Engineer: The target is ComE operon protein 1 from Eubacteriales: MPVEIVIHVEGMVEKTLVFDQEPTVQMVIDELDVGHEAALECLNMTVVLSHEDHLYIQKKQEGLISLNKASKVELMEIKGIGEKRAEAIIAARPFSRLEDLLNVKGIGEKSYQNYRPYLCL

The starting nanobody, numbered sequentially along its chain, is: QVQLVESGGGPVEAGGSLRLSCAASGRTDSIKAMAWFRQAPGKEREFLSVLRLSDGSTSIADSVKGRFTMSRDPAKITVYLQMNGLKPEDTAVYYCAAFFRRPSGYPGYVVYSLDWGQGTQVTVSS

Predicted structure:
């Protein structure tokens, strides 16, 4: 079977799945045993994923910062997010997934991985 | 339950060629396909090529089409990645993967899980 849609799951579950058609986030979650400690409320279940997409599954915890709703000051509480970067994040709203942070100027893979443990969509 | 061992990596000059091998051992009768991926420093793992074991058909990512070719040994579960015209941006750890069919809860969807090898380093110099 040719490889169609590779999805890399990270965080609470580390697994790679391959679908023959583009799945939604909900479909990916349904193929996993994520457990009740996964912060599924931080995901948009209706988003359709594409080939090579990564999906970060956050742990339930206090003090997660909303990517779409947090103030500039709240965003700047995350180490590495200064005023300019916080403004760029706000200007790029709304985000459909945490991984969309990679589309914000100045945010690369290392920065994204450093920020994501503190974020919820 | 399946072990994948990559080999054939190493240093190579730009414009050169390498042939990577991946041998599968253990319970290999359940493998439906084998694939190559790579991960360059600071980047996400990238799909390169897949070979379906039932008929030998292959698919290759656009990024390497025309330069990389995947094949298999007909006598055993071993696949190869022939890499020609290598460039410094091809520097990465190259991973072999084996595909196993999963039951899907969604009608009309086919789902596989992947098992990975340990990887082999390819370094392309100037």
């Amino acid at each position: 079977m040719p490889v169609e849609i590779v999805i890399h799951v990270e965080g609470m579950v580390e697994k790679t799945l391959v679908f023959d058609q583009e799945p939604t986030v909900q479909m990916v979650i349904d193929e996993l045993d994520v457990g009740h400690e996964a912060a599924l409320e931080c995901l948009n279940m209706t988003v359709v994923l594409s080939h090579e997409d990564h999906l970060y599954i956050q742990k339930k915890q206090e003090g997660l910062i909303s990517l779409n709703k947090a103030s500039k000051v709240e965003l700047m509480e995350i180490k590495g997010i200064g005023e300019k970067r916080a403004e760029a994040i706000i200007a790029a709203r709304p985000f459909s997934r945490l991984e969309d942070l990679l589309n914000v100027k100045g945010i690369g893979e290392k920065s994204y991985q450093n920020y994501r443990p503190y974020l919820c969509l | 339950q399946v072990q994948l061992v990559e080999s054939g990596g190493g240093p190579v000059e730009a414009g050169g060629s390498l042939r990577l091998s991946c041998a599968a051992s253990g319970r290999t009768d359940s493998i439906k396909a084998m694939a190559w991926f790579r991960q360059a420093p600071g980047k996400e793992r990238e799909f390169l090529s897949v070979l379906r074991l039932s008929d030998g058909s292959t698919s290759i990512a656009d990024s390497v089409k025309g330069r990389f070719t995947m094949s298999r040994d007909p006598a055993k579960i071993t696949v190869y990645l022939q890499m020609n015209g290598l460039k410094p941006e091809d520097t990465a750890v190259y991973y072999c993967a084996a595909f196993f069919r999963r039951p899907s809860g969604y009608p009309g969807y086919v789902v596989y899980s992947l098992d990975w090898g340990q990887g082999t380093q390819v370094t392309v110099s100037s």

Analyst: All structures and binding outcomes here are computer predictions, not measurements.

Engineer: The first trial is F99V in the binder's CDR3, where the phenylalanine rests against target V3 and V18. What happens?

Analyst: It ranks lower than the starting design, which remains the parent. No reliable pose emerges, but valine may be too short to cover that hydrophobic patch.

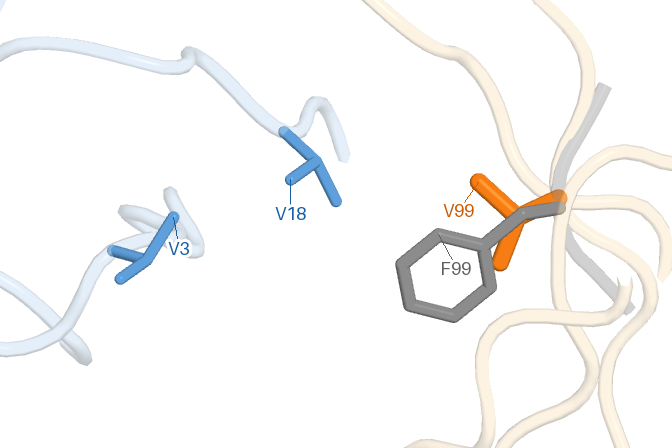
F99V beside target V3 and V18, with the old side chain gray, the new one orange and target residues blue. These views use one predicted model apiece and draw its polar contacts as dashes; the discussion ignores those that don't recur across predictions.

Engineer: Binder Y112 touches target M1 and V18, and its backbone hydrogen-bonds to that of V18. What about Y112S?

Analyst: It is predicted to diminish binding sharply, and its placement is uncertain. Serine could make the same backbone bond, so the ring's packing is probably what is missed.

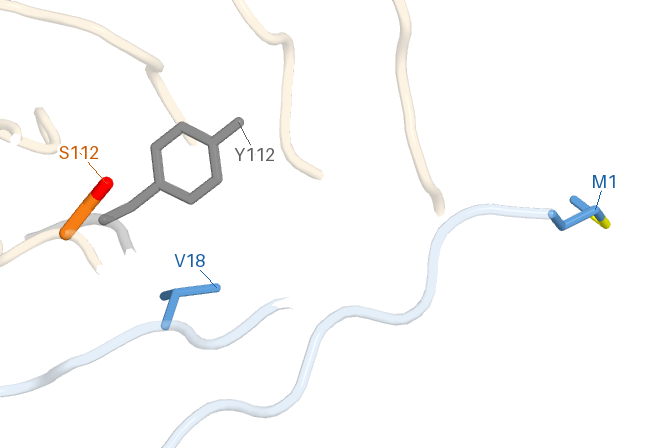
Y112S with target M1 and V18.

Engineer: S104T changes a CDR3 serine that only grazes target E31. How does it fare?

Analyst: It ranks higher and becomes the parent. T104 hydrogen-bonds to E31, while binder R52 trades contact with target M1 for a salt bridge to E4. Threonine's extra methyl may help orient the hydroxyl toward the carboxylate.

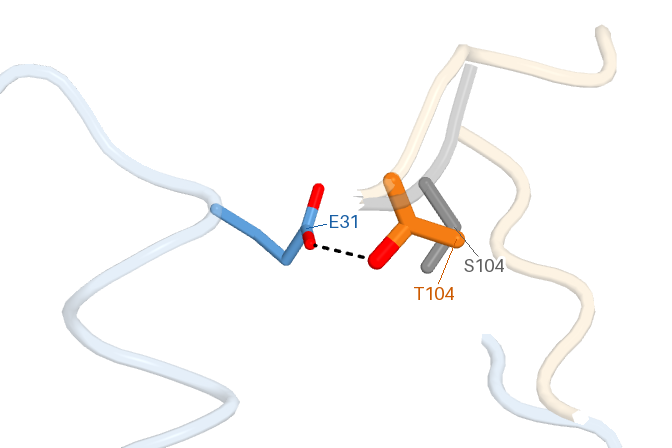
S104T with target E31.

Engineer: V50I/P103Q alters CDR2's V50, which brushes target E4, and CDR3's P103, which brushes target E31. What follows?

Analyst: The ranking hardly moves, so the parent stays. I50 has no lasting contact and Q103 remains marginal. Binder L114 and W116 gain hydrogen bonds to target T16, while framework F37 and E44 lose contact with target V6 and H54, respectively. These changes may offset each other.

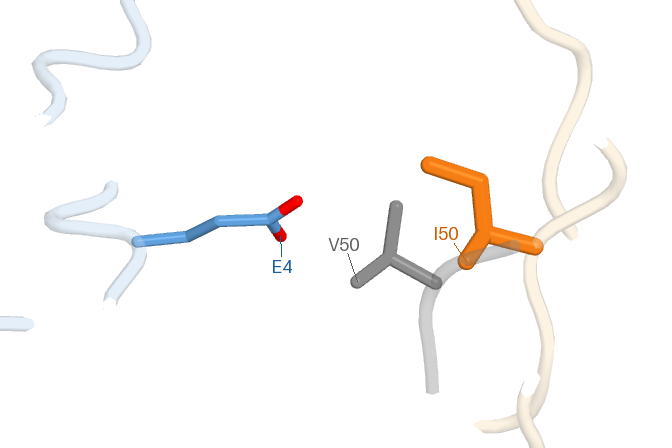
V50I with target E4.

Engineer: Binder Y109 lies against target Q21 and M27 and hydrogen-bonds to the E22 backbone. What does Y109H do?

Analyst: It is a far poorer predicted binder, with no dependable pose. The smaller, more polar ring may fail to reproduce tyrosine's combination of packing and reach.

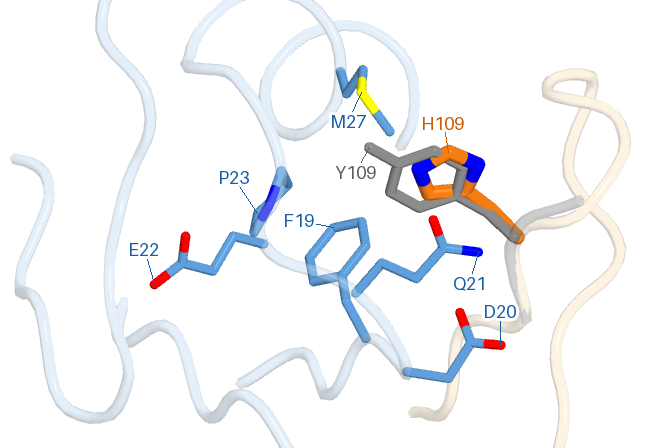
Y109H among target Q21, E22, M27 and their neighbors.

Engineer: And V111I, where the binder's valine sits against target F19 and E31?

Analyst: That is predicted to destabilize the complex. Isoleucine keeps both contacts, but binder R52 loses its salt bridge to target E4. The added bulk may nudge the binder, though the local contacts show no cause.

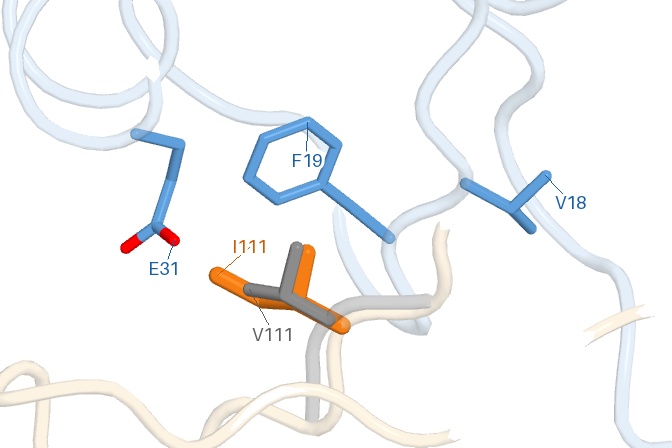
V111I with target V18, F19 and E31.

Engineer: Binder Y106 contacts M27 and D30 on a target helix and hydrogen-bonds to D30. How does Y106F compare?

Analyst: It ranks lower. The ring still meets both residues, but the hydrogen bond is gone, suggesting that the hydroxyl matters as a donor to the carboxylate.

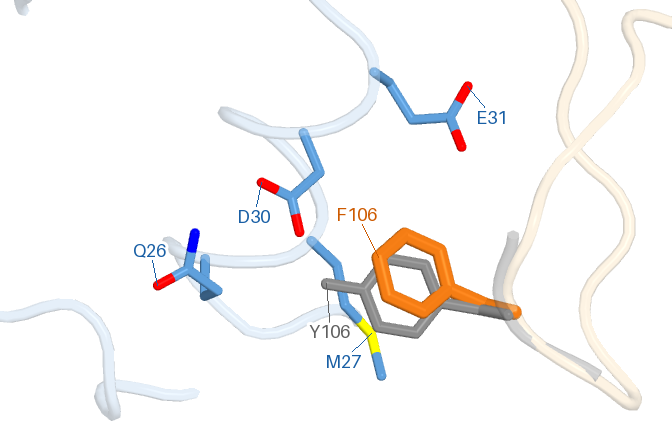
Y106F with target Q26, M27, D30 and E31.

Engineer: In the current parent, binder F99 leans on target V18. What about F99Y?

Analyst: This mutation is predicted to boost binding and joins S104T in the parent. Tyrosine keeps the V18 contact, so the contacts don't explain the gain. Its hydroxyl may suit the polar surroundings near target E4.

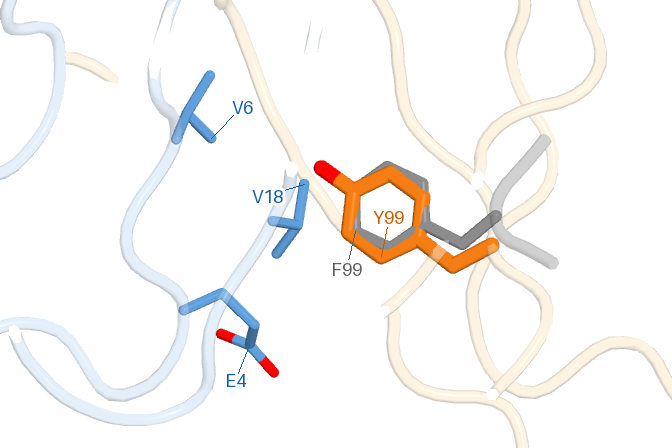
F99Y with target E4, V6 and V18.

Engineer: Binder V110 touches target D20 and hydrogen-bonds to it through its own backbone. What comes of V110I?

Analyst: Predicted binding is essentially unchanged, and the parent is kept. Isoleucine makes the same contacts, its extra carbon apparently adding little.

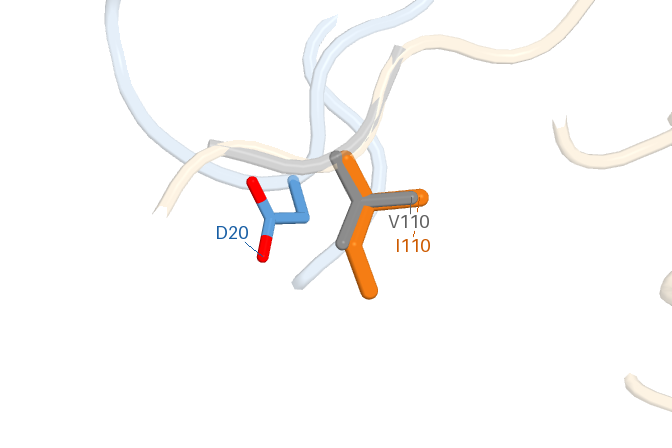
V110I with target D20.

Engineer: V110R puts a positive charge in place of that same valine against target D20. Does the ranking move?

Analyst: It stays about level, so valine remains. Arginine preserves the backbone bonds and packing but forms no salt bridge. This position seems to work mainly through its backbone, and a nearby opposite charge does not guarantee pairing.

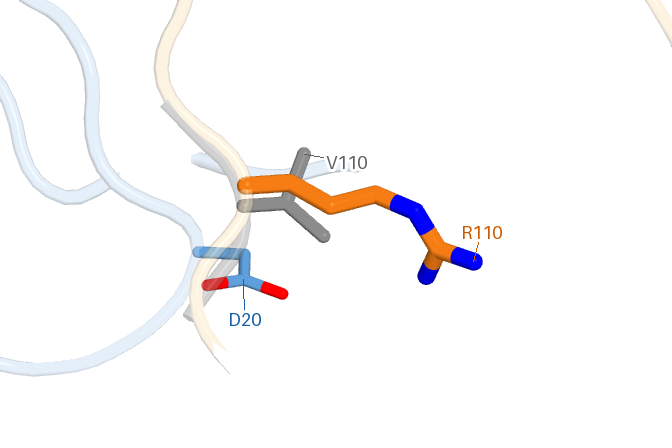
V110R with target D20.

Engineer: Binder G108 makes a backbone hydrogen bond to target Q21. What happens with G108Y?

Analyst: It ranks alongside the parent and is not carried forward. The bond survives and the ring gains no contact, suggesting room for a side chain but little for it to grip.

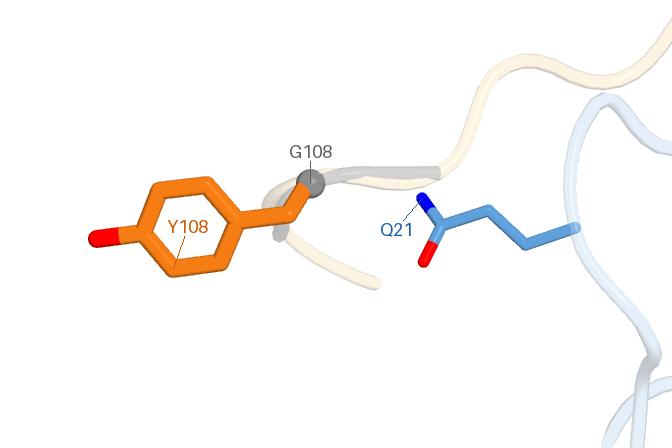
G108Y with target Q21.

Engineer: In P103A/S113D, the binder's proline only skims target E31, and its serine has no consistent partner. How does the pair do?

Analyst: It gives a better predicted binder and becomes the parent. A103 still only skims E31, while D113 forms a salt bridge with target K15. That pairing is a plausible reason, but removing proline may also relax the loop, and neither mutation appears alone.

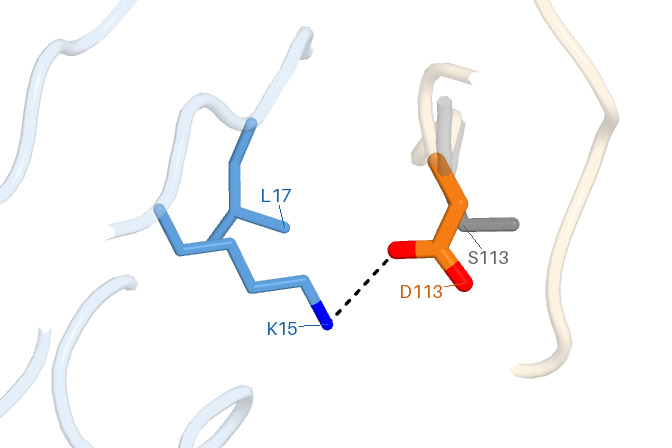
S113D with target K15 and L17.

Engineer: D113E lengthens the binder side chain that pairs with target K15. What is the result?

Analyst: It is predicted to diminish binding, so aspartate stays. Glutamate retains the salt bridge, but binder R52 no longer nestles against target E4. The longer, more flexible acid may hold the charge pair in a less favorable geometry.

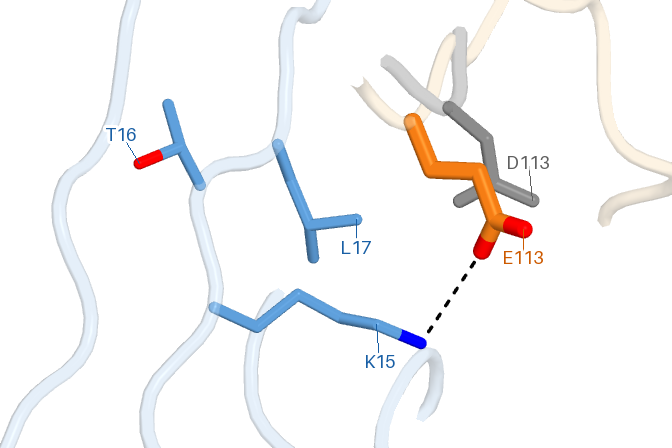
D113E with target K15, T16 and L17.

Engineer: How does V110I fare in this parent, where the valine still has its packing and backbone bonds with target D20?

Analyst: There is again no appreciable change in rank, and the parent stands. All those contacts persist, consistent with a position that tolerates different side chains.

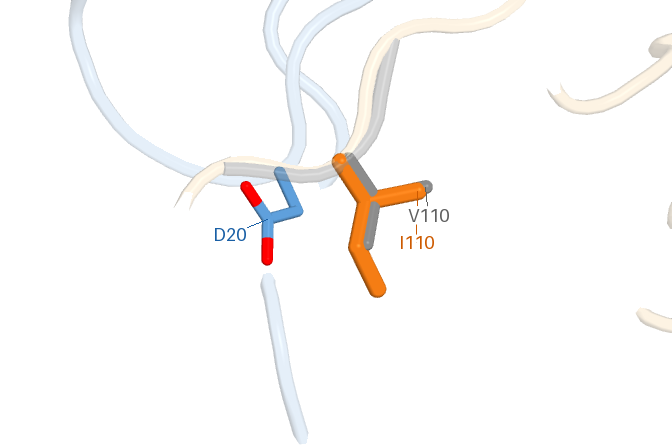
V110I beside target D20.

Engineer: Binder Y99 now rests on both E4 and V18 of the target. What does Y99L do?

Analyst: It ranks lower. Leucine keeps V18 but loses E4, which binder V50 now touches. Hydrophobicity alone seems insufficient here, and a broad aromatic ring probably spans the surface better.

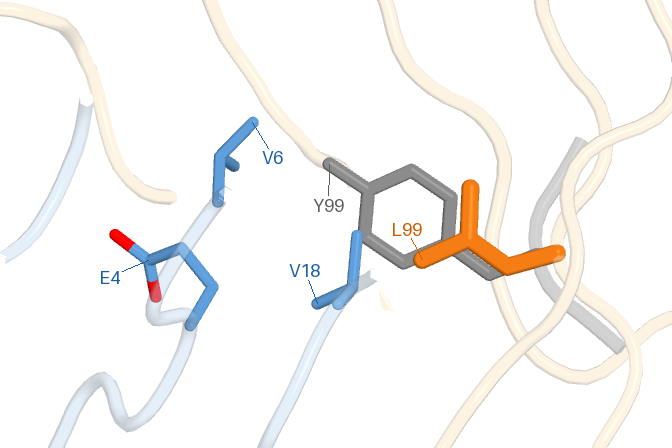
Y99L with target E4, V6 and V18.

Engineer: And Y99N, replacing the same tyrosine against target E4 and V18?

Analyst: That is predicted to destabilize the complex severely, and no trustworthy pose results. A small polar amide probably covers V18 poorly. Together with valine and leucine, it points to a preference for an aromatic residue.

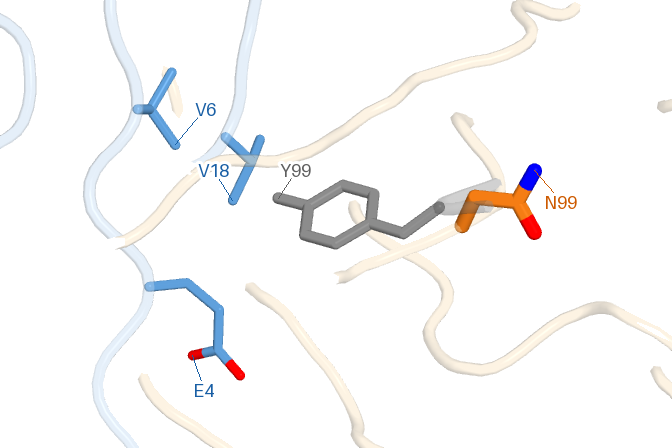
Y99N laid onto the earlier design's pose, with target E4, V6 and V18.

Engineer: V111R/Y112W changes two binder neighbors. V111 contacts target F19 and E31, while Y112 lies against target V18 and pairs with its backbone. What happens?

Analyst: The variant ranks far lower. R111 keeps the old contacts and adds a salt bridge to E31, but sits near the target's positive K15. W112 keeps the V18 interactions, reaches target P2 and D20, and hydrogen-bonds to the V3 backbone. Meanwhile the binder shifts, with F37 losing target V6 and H8, and E44 losing target H54. Bulk and charge repulsion may outweigh the new contacts, though neither mutation can be singled out.

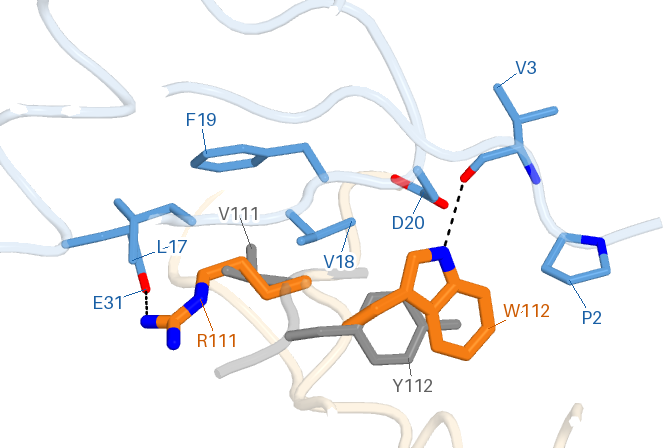
V111R/Y112W with target P2, V3, V18, F19, D20 and E31.

Engineer: Y109S replaces the binder tyrosine that meets target Q21, M27 and the E22 backbone. How does it compare?

Analyst: It is a poorer predicted binder. Serine hydrogen-bonds to Q21 but gives up tyrosine's packing and its bond to E22. Binder G108 also loses its bond to Q21, and R52 its packing against target E4. Both serine and histidine may lack the necessary reach, although size alone cannot explain histidine's larger drop.

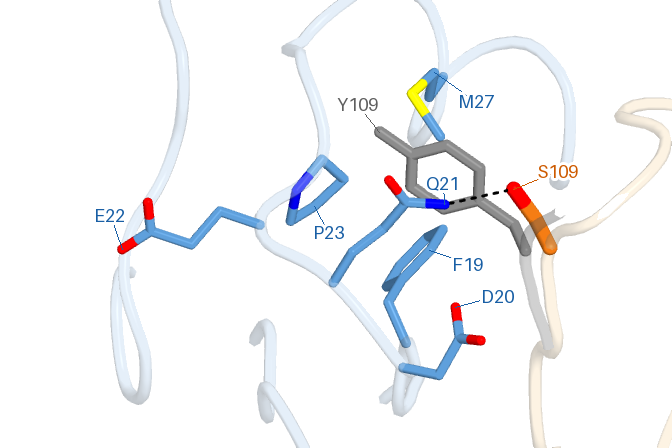
Y109S among target Q21, E22, M27 and their neighbors.

Engineer: Which design is best overall?

Analyst: The one carrying F99Y/P103A/S104T/S113D, which ranks far higher than the start and has a confidently predicted interface: QVQLVESGGGPVEAGGSLRLSCAASGRTDSIKAMAWFRQAPGKEREFLSVLRLSDGSTSIADSVKGRFTMSRDPAKITVYLQMNGLKPEDTAVYYCAAYFRRATGYPGYVVYDLDWGQGTQVTVSS

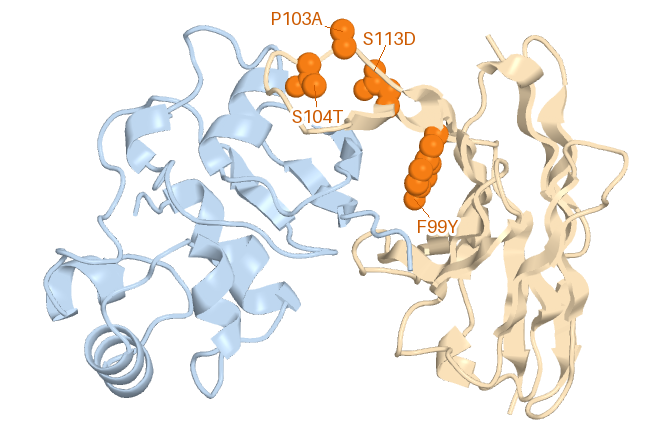
The whole final complex, with the target pale blue, the binder pale orange and side chains that differ from the start as orange spheres.

Engineer: What does this target want from a binder?

Analyst: The predictions favor a CDR3 that pairs its backbone with target V18 and D20 and surrounds that pairing with tyrosines. Binder Y99 and Y112 cover V18, Y109 spans target Q21, E22 and M27, and Y106 offers its hydroxyl to target D30. Framework F37, F47 and W116 add packing, though no trial varies them.

They also favor compact side chains nearby: threonine at binder 104 for target E31, valine at 111 against target F19, and aspartate over glutamate at 113 for target K15, with A103 accompanying it. Binder positions 108 and 110 bond through their backbones and accept the larger residues tried without gain.

The changes to avoid, by these predictions, are shrinking those tyrosines, removing the hydroxyl at 106, and enlarging 111, alone or together with 112. Extra contacts appear to be worth little when they come with a disturbed fit elsewhere.